# Side-chain swaps in a minibinder against a cobalamin biosynthesis protein

The binder covers a largely hydrophobic surface on its target, the bifunctional adenosylcobalamin biosynthesis protein from Pseudomonadota. Two helical stretches of the target present leucine, isoleucine and phenylalanine side chains, while neighboring loops offer backbone groups and acidic residues. The 69-residue minibinder lays two helices across this patch.

Target sequence: MIQLILGGARSGKSRLAEDTAKKSGLDVIYVATAQGLDEEMQVRVLHHKKQRPEYWTVIEEPILLADKLSEIDRENSLILVDCLTLWMSNLLLDEDQKLQQNECEKLLNILPALKSEIILVSNETGLGIVPIGEITRKFVDESGRLHQRLGQIADRVTFCVAGFPMILKGDKQ

Starting binder: MSPQTIIYILDRRHIRLRRIRRRLRRILRRLERENGGNGNSPTSRIIKRIIRIIEKVTWKLFRMIIDLL

Computed backbone of the complex, before any changes:
Amino acid sequence: MIQLILGGARSGKSRLAEDTAKKSGLDVIYVATAQGLDEEMQVRVLHHKKQRPEYWTVIEEPILLADKLSEIDRENSLILVDCLTLWMSNLLLDEDQKLQQNECEKLLNILPALKSEIILVSNETGLGIVPIGEITRKFVDESGRLHQRLGQIADRVTFCVAGFPMILKGDKQ
Amino acid sequence: MSPQTIIYILDRRHIRLRRIRRRLRRILRRLERENGGNGNSPTSRIIKRIIRIIEKVTWKLFRMIIDLL
């Protein structure tokens, strides 16, 4: 089962993903896409990162997400990716102009073949400000394109608003 | 100042810093070639430190943009 959880900043999307993973009863692998710079420097978000259970396996993979998912995939596990927002930003910050497109294609290609349950967390950025800056526009456009393609392959798409889940695709149960 | 104006200023600063980083990486590669592949000269170490600072700042700028979206 593949679930895509979308929402704005402070929408509760990460908490929803973590609660879903806790309730699964599966072996949870938490894949952090944040780079070490983020963890060392963001005191105000440290609280949320510390709220996940200590018994979860935590893996840091800021770039090569598809390869990492294929490597760790196994039956009776749930992989929680937190988050595609930071992953996309990492890809776009890289000097290789083809990295973002190549890594997104690799992810989309491997996801249907995985045995693990998959939860993908990402920001919805297309409902607000129309971007005029070069990197900002690219981030919003490429995130939107990725989300559309993920929505086609995911079994469940949830939009988190004010801490409440809105099911856009799949059974609510 | 409007969120759109703030995002635009941050975006322009981000792009300018990435250009500087790219130029510094080209300089670093040239220095390593001139020193027979040695990447540990005093000049190379200083340039590597500057690159790391720029990477931290560009990451923070982009994060600020994302938080405003």

All structures and effects on binding here are computed predictions, not measurements. Each round is compared with the parent, meaning the best design so far.

## Round 1: W59->R

The predicted consequence of W59->R is stronger binding. On the binder's second helix, W59 rests against target D38 and L93. Arginine keeps both contacts and adds a hydrogen bond to target Q35, so a long side chain with a polar, positive tip seems to suit this edge. The swap is carried forward.

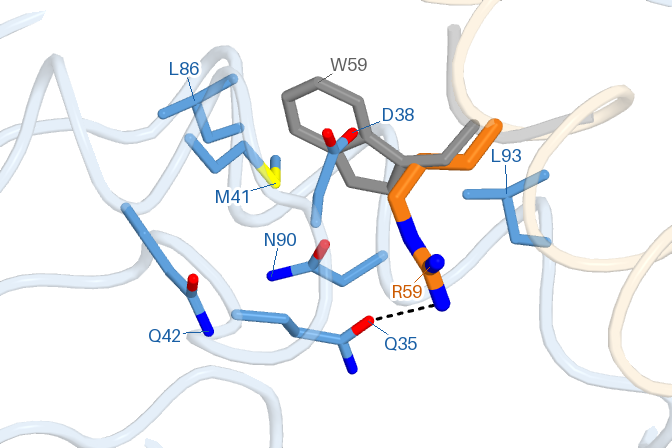
W59->R near target Q35, D38 and L93, with the old side chain gray, the new one orange and target residues blue. Dashes in these pictures mark polar contacts in a single prediction; the discussion ignores those that don't recur across predictions.

## Round 2: Q4->A

Versus the parent, Q4->A is predicted to bind far worse. Q4, early in the first helix, only grazes target I129, yet the alanine variant cannot be placed reliably on the target. So light a contact does not explain the loss, and Q4 stays.

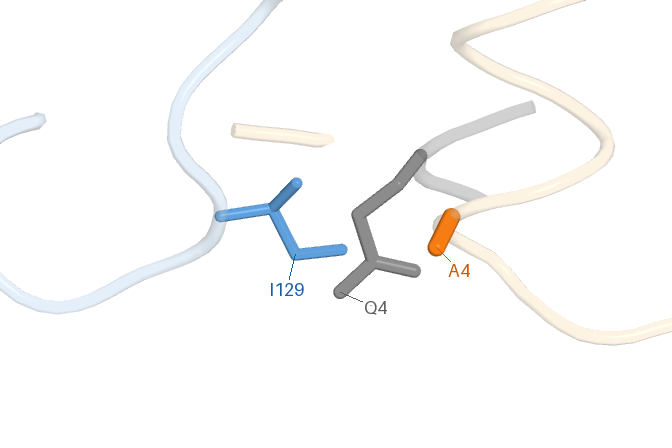
Q4->A beside target I129.

## Round 3: R59->D

Against the parent, R59->D likely loses heavily on predicted binding. Arginine's contacts with target Q35, D38 and L93 give way to an uncertain binding arrangement. Aspartate is probably too short to replace them, and its charge may repel target D38.

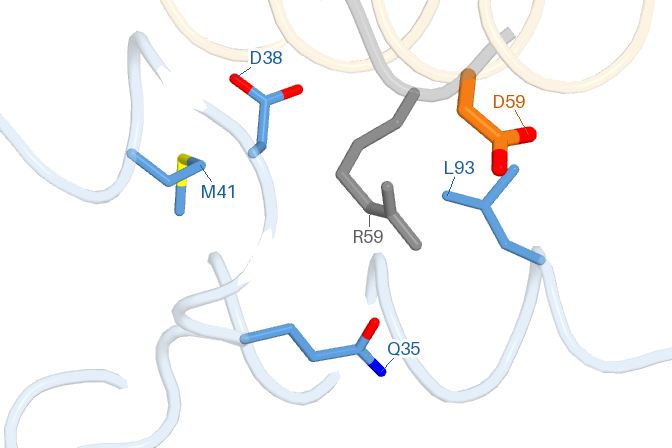
R59->D with target Q35, D38, M41 and L93.

## Round 4: L69->V

When it comes to L69->V, modelled binding gets much worse. The binder's last residue nestles among target T125, T136, F139 and V140, and with valine no dependable complex emerges. The shorter side chain presumably cannot reach across this patch.

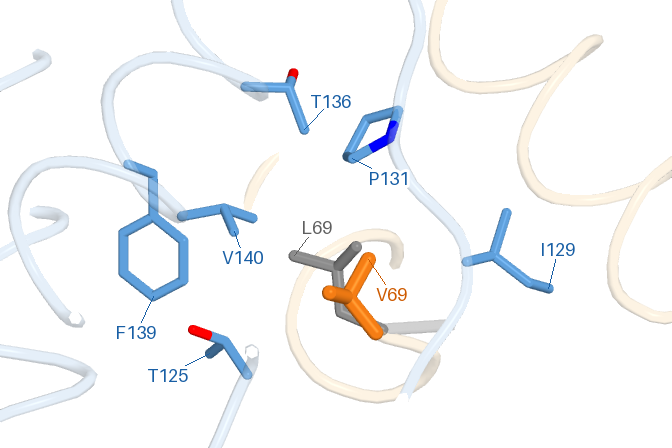
L69->V among target T125, T136, F139 and V140.

## Round 5: F62->L

Should F62->L be made, recognition of the target is expected to improve. In the second helix, leucine keeps phenylalanine's contacts with target S89, L93 and I135 but gives up L92 and F139. Meanwhile, binder D11 gains contact with target I135. The smaller side chain may let the helices settle differently, though the contacts offer no clear explanation. This variant becomes the parent.

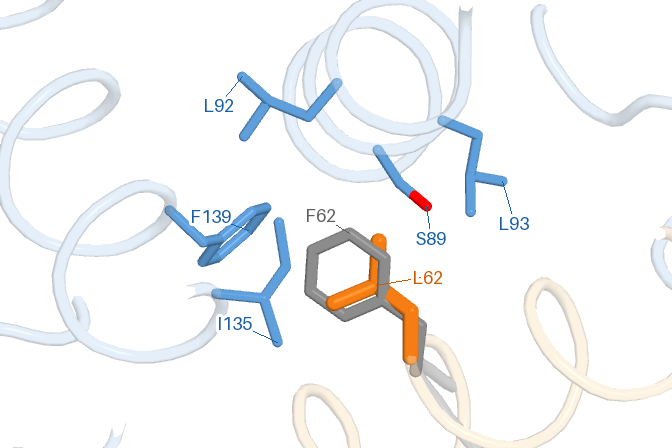
F62->L facing target S89, L92, L93, I135 and F139.

## Round 6: R18->K

The computed consequence of R18->K is greatly weakened binding. From the first helix, R18 hydrogen-bonds to the backbone of target L92, L93 and D94 and leans on L93. The lysine variant has no trustworthy placement. Lysine keeps the charge, so this parent may depend on arginine's broader array of hydrogen-bond donors.

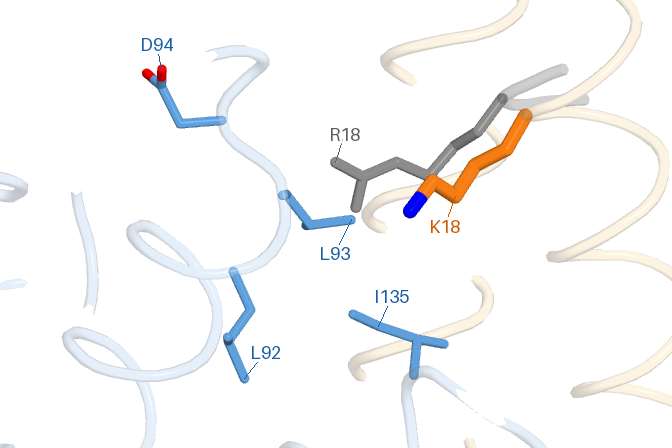
R18->K near target L92, L93 and D94.

## Round 7: T58->M

Versus the parent, T58->M is predicted to bind about equally well. Methionine turns a glancing contact with target L93 into real packing. Binder R18 gains a salt bridge to target E134, and binder R59 a bond to the target's Q35 backbone, but R18 loses its hold on target L92 and L93. These changes may cancel out, and the parent keeps T58.

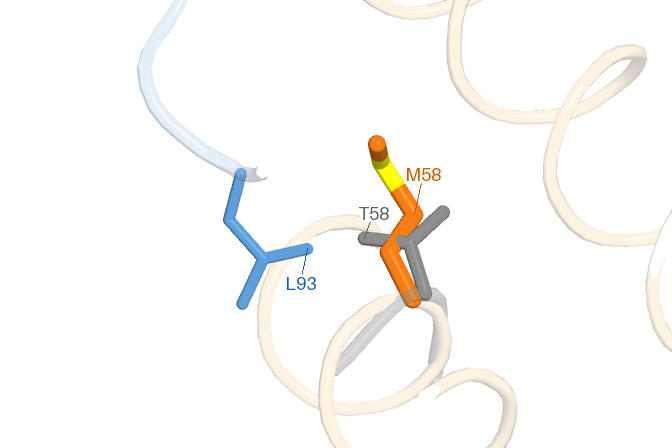
T58->M beside target L93.

## Round 8: I65->N

Against the parent, I65->N likely ties on modelled binding. Asparagine preserves this second-helix contact with target T136 and adds a hydrogen bond to it. Binder Q4 gains backbone bonds to target V130 and I132, while binder R18 loses those to target L93 and D94. It looks like another even trade, and I65 stays.

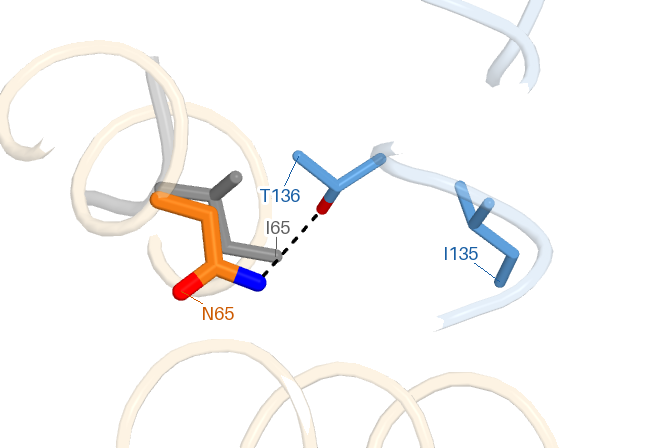
I65->N next to target I135 and T136.

## Round 9: Q4->A

As for Q4->A, now on the L62 parent, predicted binding gets much worse. Q4 has no consistent target partner here, yet alanine again leaves the complex uncertain. The contacts cannot account for this.

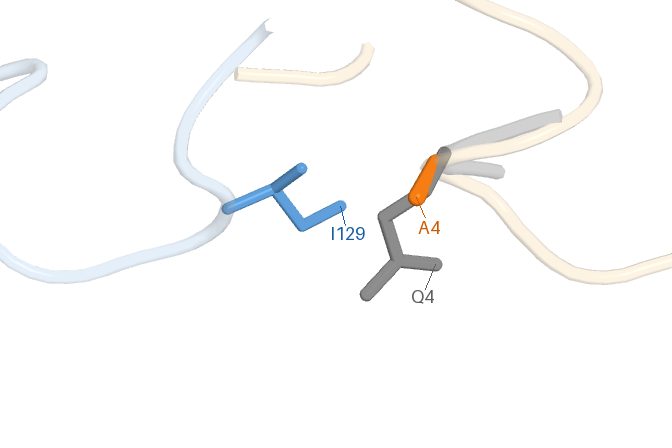
Q4->A with target I129.

## Round 10: L62->A

Should L62->A be made, recognition is expected to deteriorate sharply. Leucine spans target S89, L93 and I135, whereas the alanine variant finds no convincing fit. A methyl group probably leaves empty a space that either leucine or phenylalanine can fill.

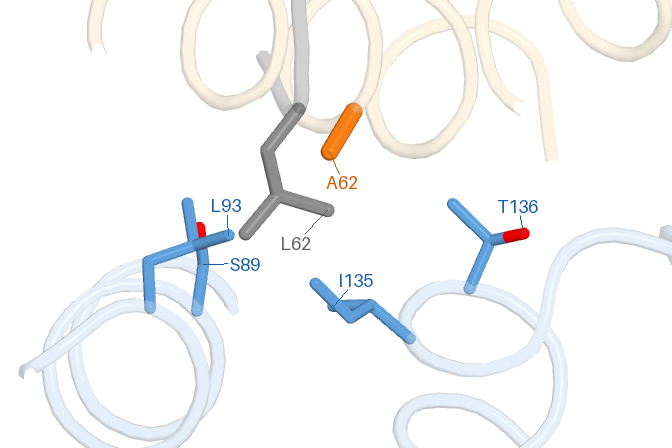
L62->A facing target S89, L93 and I135.

## Round 11: Y8->L, T58->I and I66->L

The predicted consequence of Y8->L, T58->I and I66->L together is much weaker binding. In the parent, Y8 lies against target I132, T58 skims target L93, and I66 meets target F139. The variant cannot be positioned with confidence. Altered side-chain shape may spoil the fit, but no single swap can be blamed.

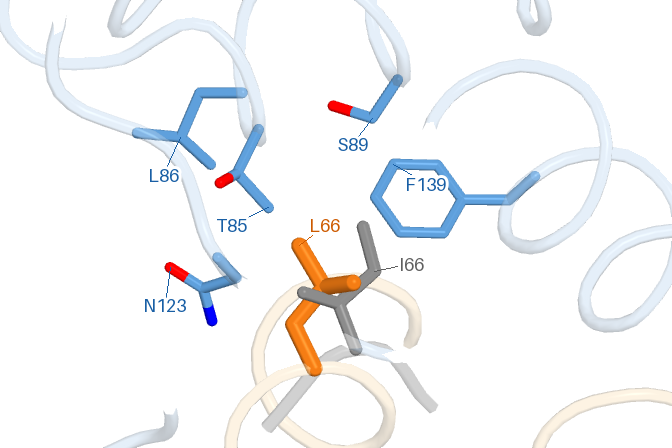
I66->L near target T85, L86, S89 and F139.

## Round 12: R18->M

Versus the parent, R18->M binds far worse in the prediction. Methionine cannot form arginine's hydrogen bonds to the target backbone and only brushes target L93. Binder L62 also loses target I135. As with lysine, this suggests that the current parent relies on those bonds.

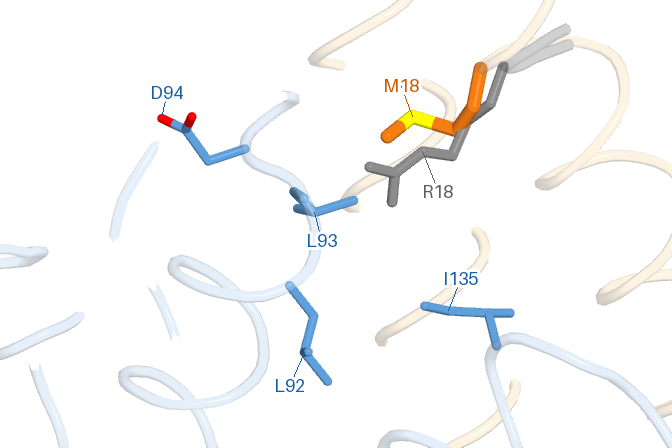
R18->M with target L92, L93, D94 and I135.

## Round 13: Y8->W, D11->P and R25->K

Against the parent, the combination of Y8->W, D11->P and R25->K likely loses badly on computed binding. In the parent, Y8 touches target I132, R25 just reaches target E95, and D11 hydrogen-bonds to the backbone of target E134, I135 and T136, plus the T136 side chain. The variant yields no reliable complex. Proline would erase that network and could kink the first helix, making it a plausible but unproven culprit.

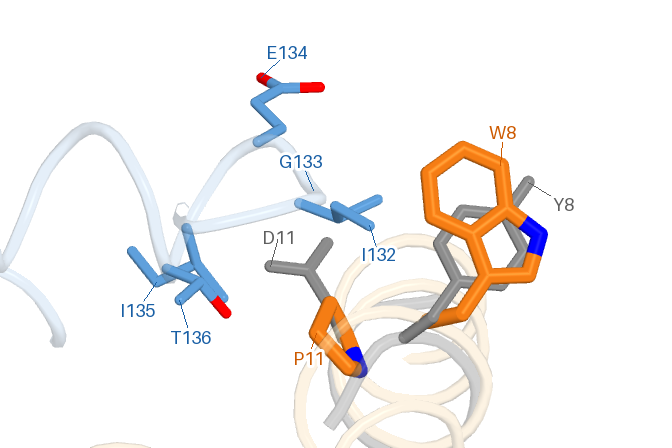
D11->P and Y8->W, laid onto the earlier design's pose, near target I132 through T136.

## Round 14: R21->K, R63->K and L69->M

When it comes to R21->K, R63->K and L69->M, modelled binding gets much worse. The parent's R21 forms a salt bridge with target E95, R63 rests on target L86, and L69 contacts target T125, F139 and V140. The variant's placement is too uncertain to show which change matters, but conserving charge and hydrophobicity is apparently not enough.

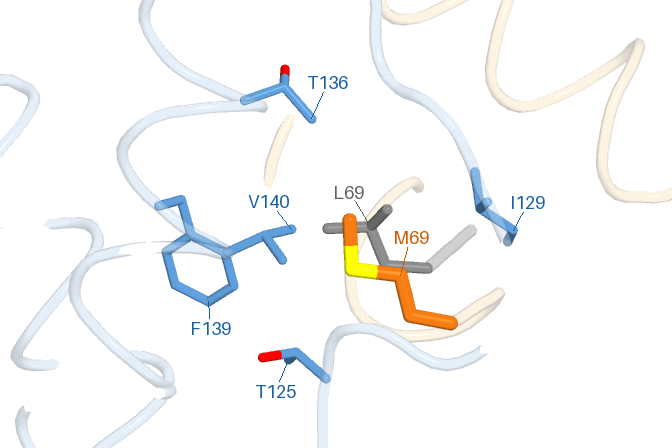
L69->M among target T125, F139 and V140.

## Round 15: H14->I, R18->K and L62->F

Should H14->I, R18->K and L62->F be made together, recognition is expected to improve. I14 keeps histidine's contact with target I135 and offers it a more hydrophobic partner. K18 still touches target L93 but bonds only to the L92 backbone. F62 regains target L92 and F139. Elsewhere, binder Y8 picks up target G133 and binder I66 picks up target T85, while binder R21 loses its salt bridge.

Lysine alone fares badly in round 6, and phenylalanine trails leucine in round 5, so context evidently matters. Extra packing may reduce the need for arginine's bonds, though no one swap can take the credit. All three are carried forward.

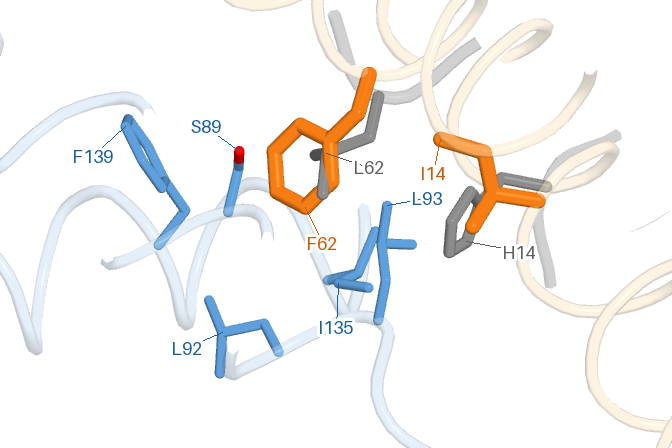
L62->F and H14->I with target L92, L93, I135 and F139.

## Round 16: Q4->F, R21->A and F62->Y

Versus the parent, the variant with Q4->F, R21->A and F62->Y is predicted to bind far worse. F4 keeps target I129 and adds P131. A21 gives up arginine's bond to the target's L93 backbone and its contact with E95, while Y62 loses target L92. Lost anchoring or a poorly accommodated hydroxyl could be responsible, but the effects cannot be separated.

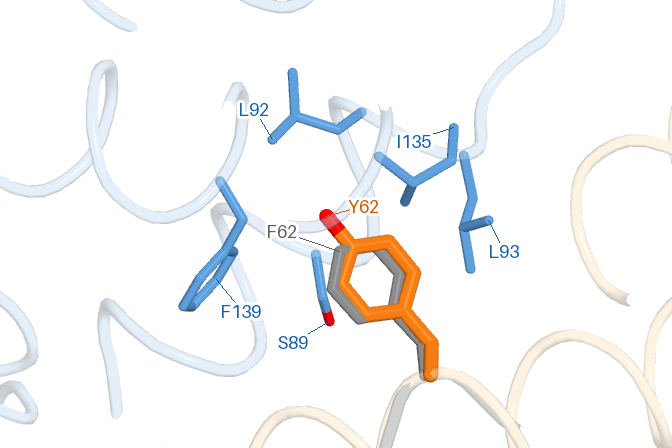
F62->Y facing target S89, L92, L93, I135 and F139.

## Round 17: K18->M, E34->A and T58->M

Against the parent, the set of K18->M, E34->A and T58->M likely wins on predicted binding. M18 trades lysine's hydrogen bond for light contacts with target L92, L93 and I135. M58 sits against target L93, as threonine does, and binder position 34 has no stable contact either way. Binder E55 even ends up near the like-charged target E95. The contacts leave the gain largely unexplained, although a more continuous hydrophobic face may help. All three swaps are kept.

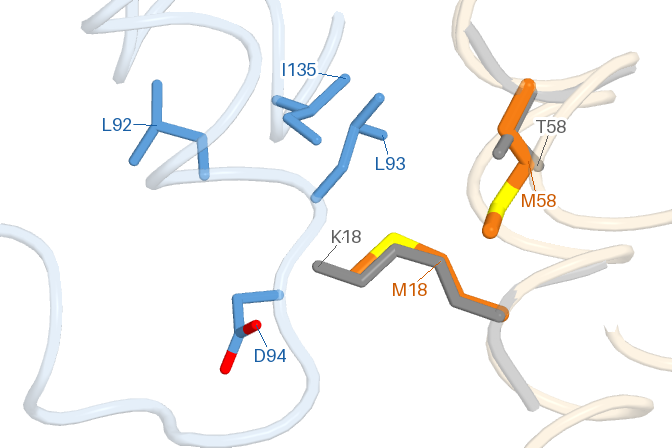
K18->M and T58->M around target L92, L93, D94 and I135.

## Round 18: I66->H

With I66->H, computed binding gets worse. Histidine retains target T85 and F139 and adds a hydrogen bond to target S89, but binder F62 loses target L92. The new bond probably does not repay placing a polar ring in this hydrophobic spot, so I66 stays.

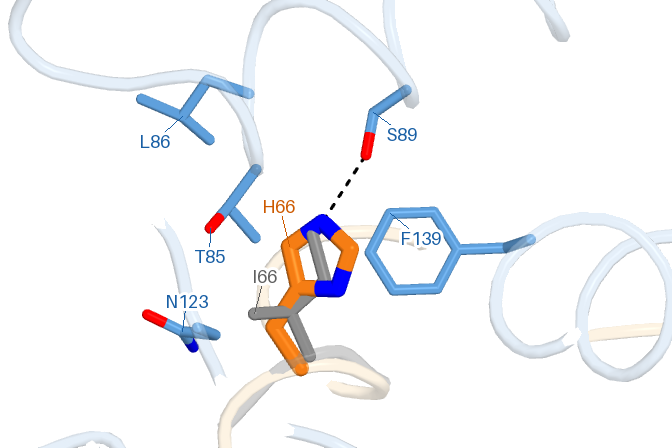
I66->H near target T85, S89 and F139.

## What this target wants from a binder

The best design comes from round 17. It differs from the start by H14->I, R18->M, E34->A, T58->M and W59->R, and is predicted to bind far better, with a confidently modelled interface.

Final binder: MSPQTIIYILDRRIIRLMRIRRRLRRILRRLERANGGNGNSPTSRIIKRIIRIIEKVMRKLFRMIIDLL

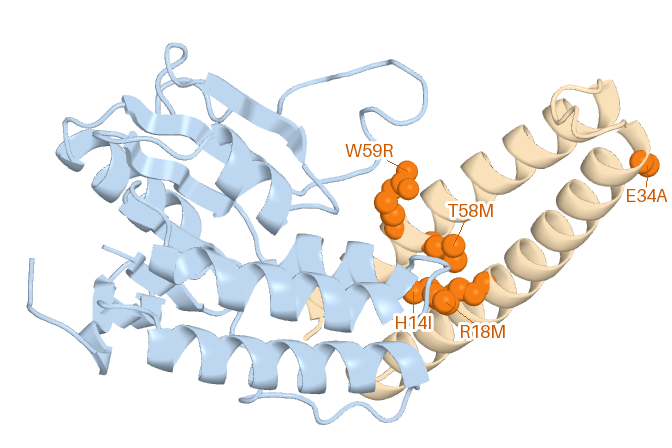
The final complex, with the target pale blue, the binder pale orange and side chains that differ from the start as orange spheres.

The predictions favor a hydrophobic binder face over target L93, I135 and F139: phenylalanine or leucine at 62, isoleucine at 66 and leucine at 69, joined in the best design by I14 and M58. Around it, they favor arginine at 59 toward target Q35 and, for unclear reasons, glutamine over alanine at 4. Binder D11 and R21 supply hydrogen bonds to the target backbone, though neither is tested alone, and position 65 tolerates asparagine.

They disfavor aspartate at 59, alanine at 62, histidine at 66 and valine at 69. Position 18 depends on its company: replacing arginine alone is costly, and the predictions favor lysine or methionine there only alongside other swaps.